The target was the HMA domain-containing protein from an unclassified Spiroplasma.

Target sequence: MTLVKIHVPELICSSCSMAIEKRLKKIPNIEFQIGIVTRTVKITYDETLVTKEVIFQQIKKAGYDFDEIATEQL

Starting nanobody, numbered sequentially: EVQLVESGGGLVQAGGSLRLSCAASGFTGTIYIATWYRQAPGKEREWVAAINSGGRTVYADSVKGRFTISRDNSKNTVYLQMNSLKPEDTAVYYCNVLILDSSGDIDPYWGQGTQVTVSS

Here is the predicted structure of the unmutated complex.
């Protein structure tokens, strides 16, 4: 499992978080926490199944730019 | 139109084996991840096993060593070999495929489910 943390400047409301959730929920063995106040998303994913690049592509497809803060193997 | 056809379910005695199949058709792109889920009566659907496009596999602890997921890319078909079956494996088994297209979109598709019943 790998934890990635991103900052999403445009994450300002619950509808924004729902759009991100809708796309991330499609991926098996994924957990995520969305902090609207901090405008951050913490994503725990199974690197055996999915790459960080595909996860990031889903955030961009939801319509949001982001900056990677950290990536950590757990 | 994307179609998933699940087969191979049935009634089997405890300790027996079944092989489930999930044949996918009607799409362009790649099956990026195929996943088997199951849902027993009165319980939430649970994840069982997954395989990605590179053939890497992951299993739920409850099925490790007994179940094997595999795929045949030439037939766009995913399999679940279930050995040493237990009554607690009784559930409707669902195939899910996540198709990655050339634009980078991932789209999930679900089968209708196949019943597996394990009698003691």
């Amino acid at each position: 499992m790998t934890l990635v943390k991103i900052h999403v400047p445009e994450l300002i409301c619950s509808s924004c978080s729902m759009a991100i959730e809708k796309r991330l929920k499609k991926i098996p063995n994924i957990e995520f926490q969305i902090g609207i106040v901090t405008r951050t998303v913490k994503i725990t994913y199974d690197e055996t199944l999915v790459t960080k690049e595909v996860i990031f592509q889903q955030i961009k497809k939801a319509g949001y730019d982001f900056d990677e803060i950290a990536t950590e193997q757990l | 139109e994307v179609q998933l056809v699940e087969s191979g379910g049935g009634l089997v005695q405890a300790g027996g084996s079944l092989r489930l199949s999930c044949a996918a058709s009607g799409f362009t792109g790649t099956i990026y991840i195929a996943t088997w889920y199951r849902q027993a009566p009165g319980k939430e659907r649970e994840w069982v096993a997954a395989i990605n496009s590179g053939g890497r596999t992951v299993y739920a602890d409850s099925v490790k060593g007994r179940f094997t997921i595999s795929r045949d890319n030439s037939k766009n078909t995913v399999y679940l070999q279930m050995n040493s079956l237990k009554p607690e494996d009784t559930a409707v088994y669902y195939c899910n495929v996540l198709i990655l297209d050339s634009s980078g979109d991932i789209d999930p598709y679900w089968g209708q489910g196949t019943q597996v019943t394990v009698s003691s």

All structures and binding effects described here came from computation, not experiment.

## Val58Ile

Binder Val58, in CDR2, packed against target loop residues Thr48 and Leu49. Predicted binding by the Val58Ile variant resembled that of the starting design, which remained the reference. Isoleucine also reached target Asn29 and Asp46, but the wider contact brought no evident benefit.

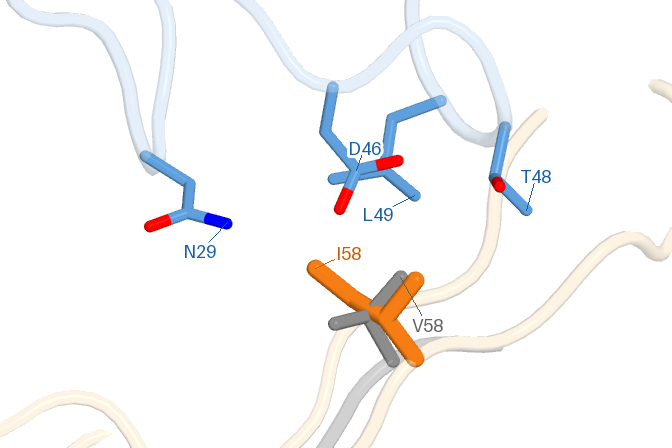
Val58Ile beside target Asn29, Asp46, Thr48 and Leu49, with the old side chain gray, the new orange and the target blue. In every panel, a dashed line is a polar contact in that particular model; the discussion ignores those that don't recur across predictions.

## Asp105Arg

Binder Asp105, in CDR3, formed salt bridges with target Arg23 and Lys61. If tested, Asp105Arg would be expected to fall far behind the reference. No reliable pose emerged, probably because arginine brought positive charge to an already positive patch.

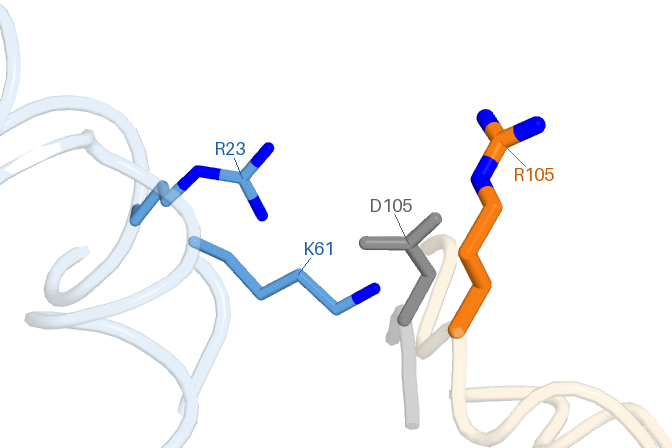
Asp105Arg, overlaid on the reference pose, near target Arg23 and Lys61.

## Ile106Leu

Binder Ile106, in CDR3, packed against target Lys26, Ile27 and Gln58, and its backbone hydrogen-bonded to Lys26. The modelled Ile106Leu variant was seemingly a stronger binder and became the reference. Leucine kept these contacts except the Lys26 packing, while binder Asp105 switched one salt bridge from Lys61 to Lys26. Moving the side-chain branch away from the backbone may have let the loop settle better.

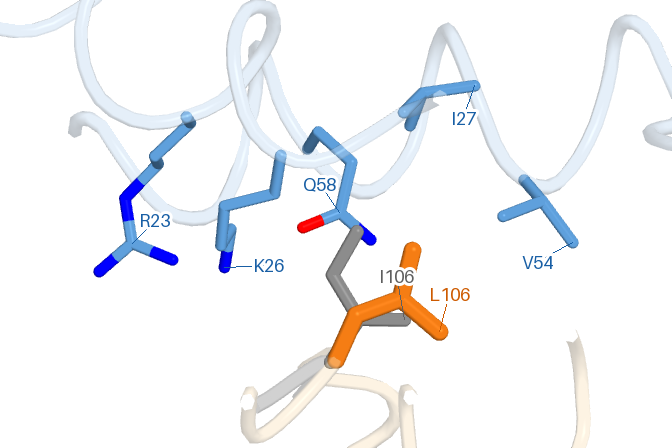
Ile106Leu among target Arg23, Lys26, Ile27, Val54 and Gln58.

## Leu106Arg

Binder Leu106 lay against target Ile27 and Gln58. Leu106Arg appeared highly detrimental to predicted binding. The variant had no credible pose, suggesting that this partly hydrophobic site beside target Lys26 could not accommodate a long, positive side chain.

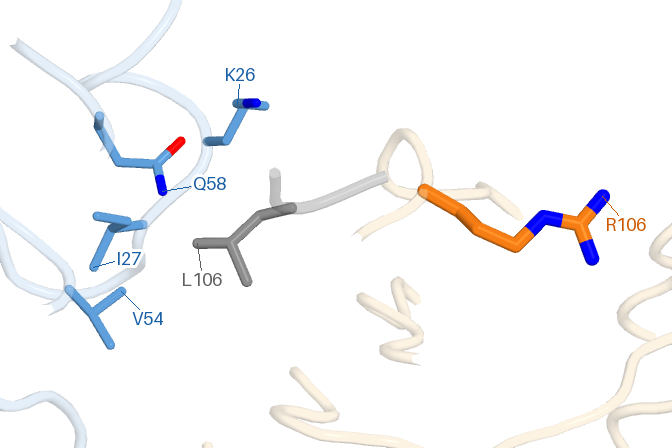
Leu106Arg, overlaid on the reference pose, near target Lys26, Ile27, Val54 and Gln58.

## Leu98Ile

Binder Leu98, in CDR3, rested on target Lys26. The model suggested that Leu98Ile greatly hindered recognition of the target. Isoleucine touched target Pro28 instead, and binder Tyr32, Thr35 and Trp47 lost packing on Val50, Pro28 and Asn29, respectively, although new hydrogen bonds formed. Branching next to the backbone may have shifted the whole binding face.

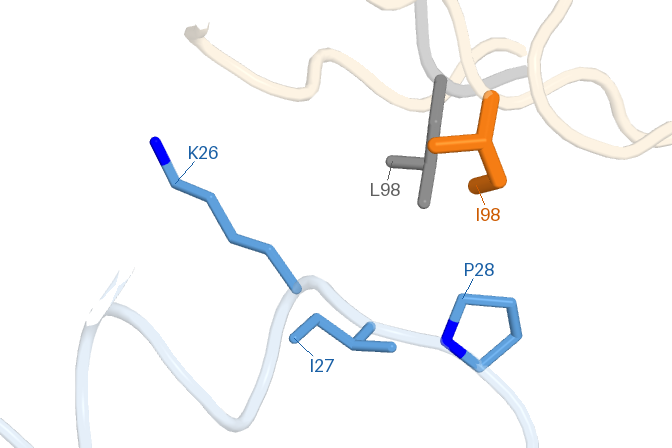
Leu98Ile beside target Lys26, Ile27 and Pro28.

## Asp105Thr

Binder Asp105 now paired with target Arg23 and Lys26 and packed on Lys61. For Asp105Thr, the prediction was essentially no change in affinity, and the reference stood. Threonine only grazed the target, while the binder's Leu106 backbone gained a hydrogen bond to target Gln58. The salt bridges seemed dispensable, perhaps because water competes well for exposed charges.

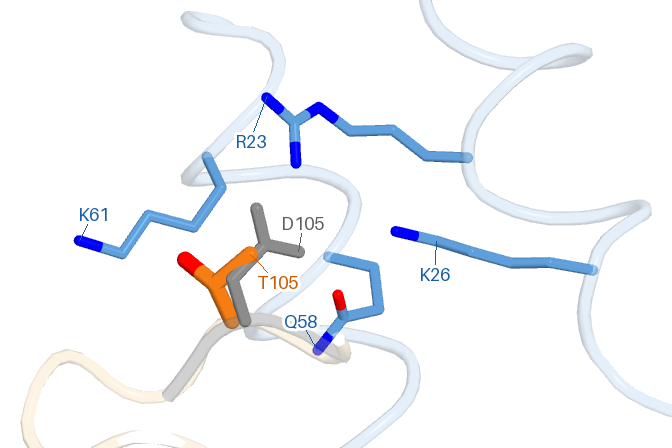
Asp105Thr near target Arg23, Lys26, Gln58 and Lys61.

## Arg56Val and Leu106Arg

Binder Arg56, in CDR2, packed on target Thr48, and Leu106 on Ile27 and Gln58. Predicted binding with Arg56Val and Leu106Arg trailed far behind the reference. No dependable pose was found. Leu106Arg had done this alone, so the effect of Arg56Val remained unknown.

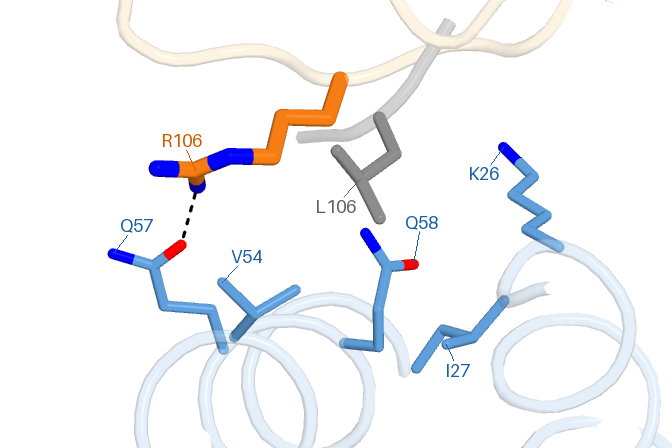
Leu106Arg near target Lys26, Ile27, Val54, Gln57 and Gln58.

## Asn52Tyr and Gly104Leu

Binder Asn52, in CDR2, hydrogen-bonded to the backbone of target Thr48 and Leu49, while the backbone of Gly104, in CDR3, bonded to target Gln58. Asn52Tyr with Gly104Leu would be expected to test far below the reference. The complex could not be modelled convincingly. Tyrosine may have broken the short-range bonds, or leucine may have strained the loop, but their effects were not separated.

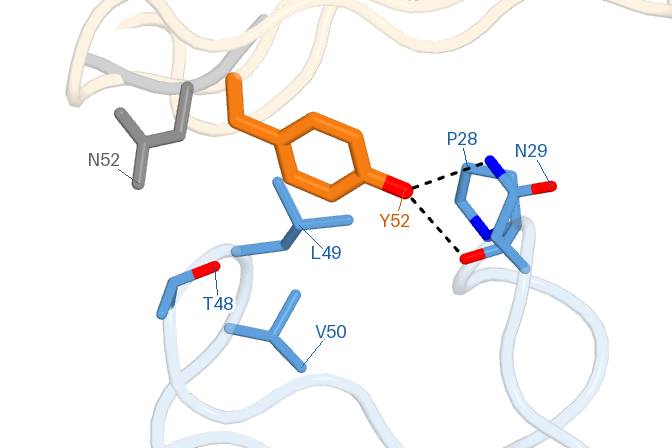
Asn52Tyr near target Pro28, Asn29, Thr48, Leu49 and Val50.

## Gly54Asp and Val58Ile

In CDR2, binder Gly54 made no lasting target contact, and Val58 now touched only target Leu49. Modelled in complex, the variant with Gly54Asp and Val58Ile seemed a stronger binder and became the reference. Isoleucine added target Asn29, Asp46 and Thr48, while aspartate stayed clear of the target. The broader packing may have helped, but Val58Ile had been neutral in the starting design, so neither substitution could be credited alone.

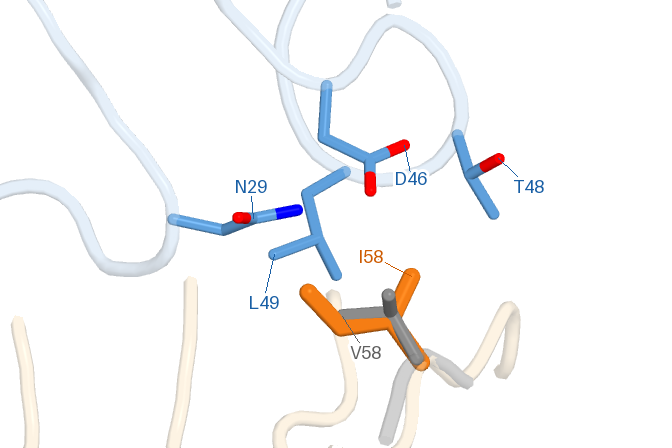
Val58Ile beside target Asn29, Asp46, Thr48 and Leu49.

## Thr35Val and Ile58Thr

Binder Thr35, in CDR1, touched target Pro28, and Ile58 spanned Asn29, Asp46, Thr48 and Leu49. Together, Thr35Val and Ile58Thr appeared detrimental to computed binding. Valine kept Pro28, but threonine retained only Leu49, and binder Trp47 lost Pro28. Reduced packing was a plausible cause, though either substitution could have been responsible.

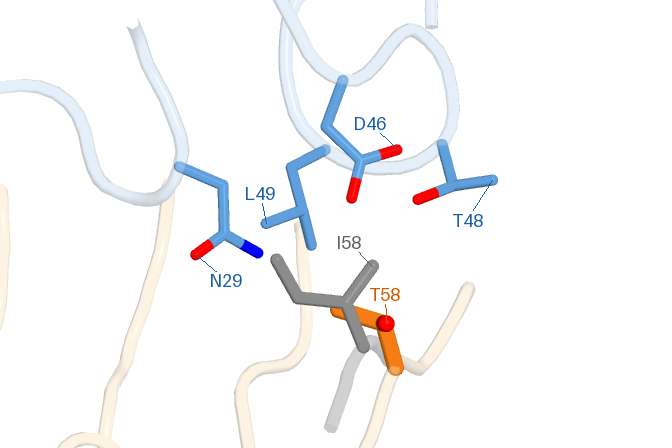
Ile58Thr near target Asn29, Asp46, Thr48 and Leu49.

## Asp105Ala

Binder Asp105 still formed salt bridges with target Arg23 and Lys26 and leaned on Lys61. The model suggested that Asp105Ala enhanced recognition, and this variant became the reference. Alanine kept the Lys61 packing, while binder Leu106 gained packing on target Val54 and a backbone hydrogen bond to Gln58. Threonine had allowed that bond too, but the smaller alanine may have let the loop sit closer.

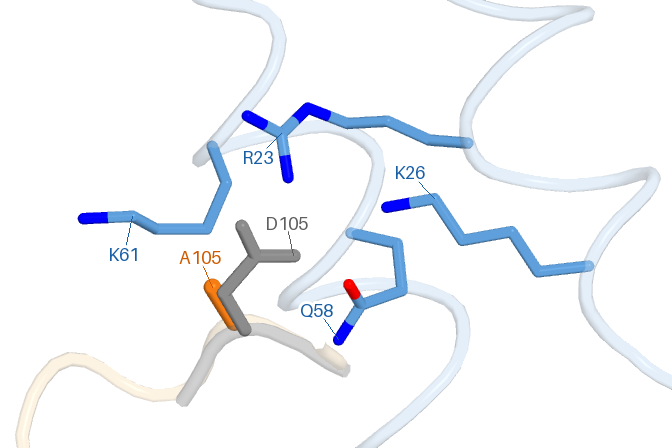
Asp105Ala near target Arg23, Lys26, Gln58 and Lys61.

## Leu100Lys and Leu106Ile

Binder Leu100, in CDR3, only brushed target Gln57, whereas Leu106 packed on Ile27, Val54 and Gln58. Combining Leu100Lys and Leu106Ile gave a large predicted loss in affinity. No trustworthy pose remained. Isoleucine had been workable but less favorable at 106, so reverting to it may have compounded a cost from the lysine.

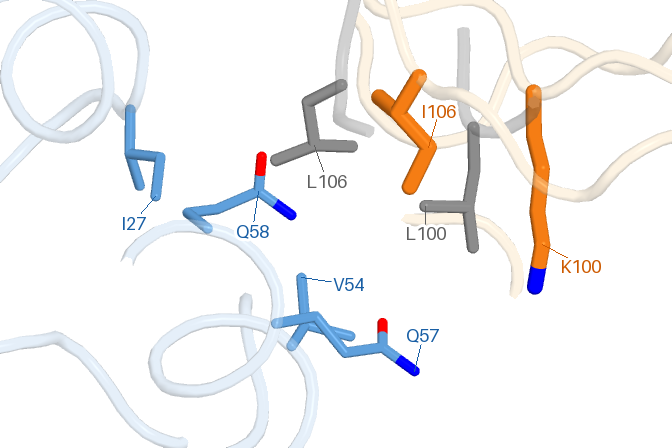
Leu100Lys and Leu106Ile, overlaid on the reference pose, near target Ile27, Val54, Gln57 and Gln58.

## Leu100Gln

Binder Leu100 met the target only lightly, at Gln57. Predicted binding by the Leu100Gln variant trailed that of the reference. Glutamine's contact was equally faint, but binder Ile33, Leu98 and Ala105 lost packing on target Leu49, Ile27 and Lys61, respectively. Leucine may therefore have helped indirectly, by supporting the shape of CDR3.

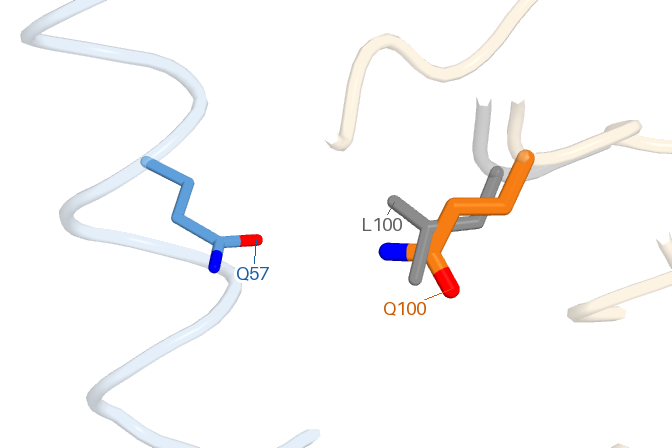
Leu100Gln beside target Gln57.

## Leu98Asp

Binder Leu98 packed against target Lys26 and Ile27. In a test, Leu98Asp would be expected to finish far behind the reference. It yielded no convincing pose, despite offering a negative charge near Lys26. Together with the isoleucine result, this suggested that the site needed both leucine's shape and its nonpolar character.

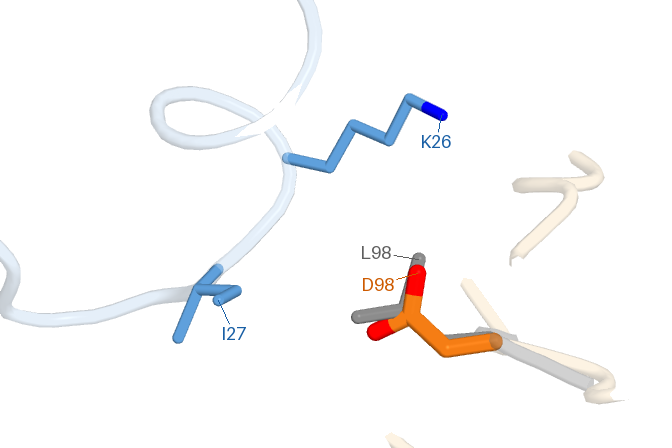
Leu98Asp, overlaid on the reference pose, near target Lys26 and Ile27.

## Leu100Lys

Binder Leu100, at the edge of the interface by target Gln57, was next changed to lysine alone. The modelled Leu100Lys variant was seemingly a weaker binder. Lysine skimmed target Val54 and Gln57, and binder Leu98 and Ala105 lost the same packing as with glutamine, again suggesting an indirect effect. The drop was smaller than with Leu106Ile added, implying that both had contributed there.

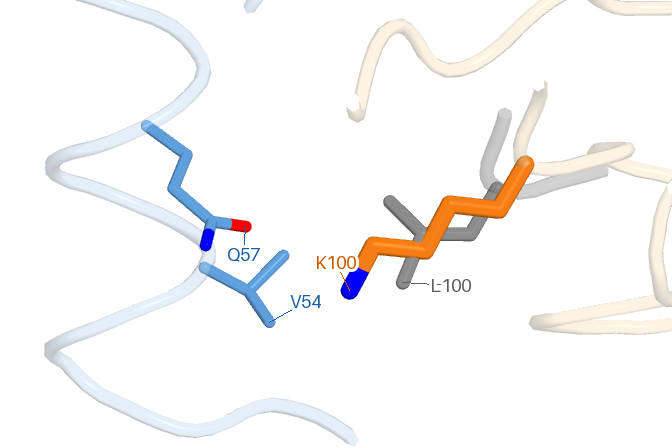
Leu100Lys near target Val54 and Gln57.

## Ile33Trp and Ile58Thr

Binder Ile33, in CDR1, packed on target Pro28 and Leu49, and Ile58 covered Asn29, Asp46, Thr48 and Leu49. Ile33Trp with Ile58Thr appeared severely detrimental to predicted binding. No pose could be assigned with confidence. Tryptophan may have been too bulky and threonine too small, but neither was tried alone.

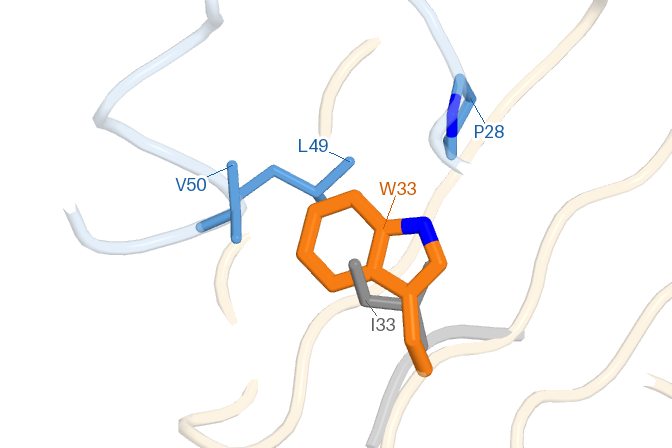
Ile33Trp, overlaid on the reference pose, near target Pro28, Leu49 and Val50.

## The resulting design

The best design carried Gly54Asp, Val58Ile, Asp105Ala and Ile106Leu. It had a confidently modelled interface and was predicted to bind far better than the starting nanobody.

Final sequence: EVQLVESGGGLVQAGGSLRLSCAASGFTGTIYIATWYRQAPGKEREWVAAINSDGRTIYADSVKGRFTISRDNSKNTVYLQMNSLKPEDTAVYYCNVLILDSSGALDPYWGQGTQVTVSS

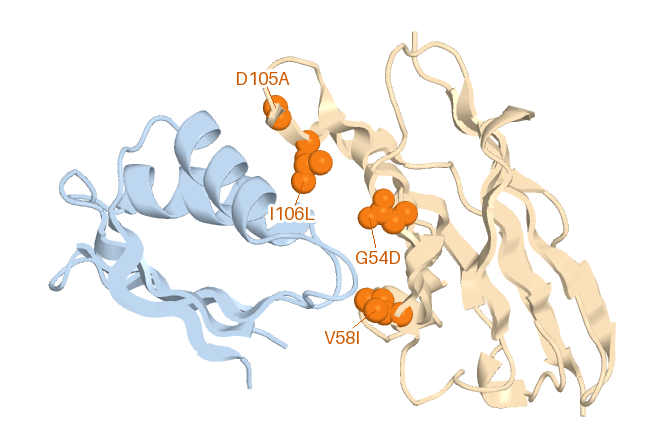
The final complex, with the target pale blue, the binder pale orange and the substituted side chains as orange spheres.

The predictions favored closely fitting nonpolar side chains in CDR3: leucine at binder position 98 against target Lys26 and Ile27, leucine at 106 against Ile27, Val54 and Gln58, and a small alanine at 105 against Lys61. Leucine was also preferred at 100, despite little direct contact. The backbones of binder residues 104 and 106 supplied hydrogen bonds to target Gln58, and 106 also to Lys26.

On the target's loops, the favored design placed Ile33 and Trp47 on Pro28, Tyr32 on Val50, and Ile33, Ala50 and Ile58 around Leu49, with Asn52 bonding to the backbone of Thr48 and Leu49. These preferences were less certain, since most of those binder residues were never varied alone.

The predictions disfavored arginine at binder 105 or 106, isoleucine or aspartate at 98, and glutamine or lysine at 100. Enlarging residues 33, 52 or 104, or placing threonine at 58, fared poorly too, though these were tried only in pairs. Even beside the target's positive patch, the models favored a close fit over salt bridges.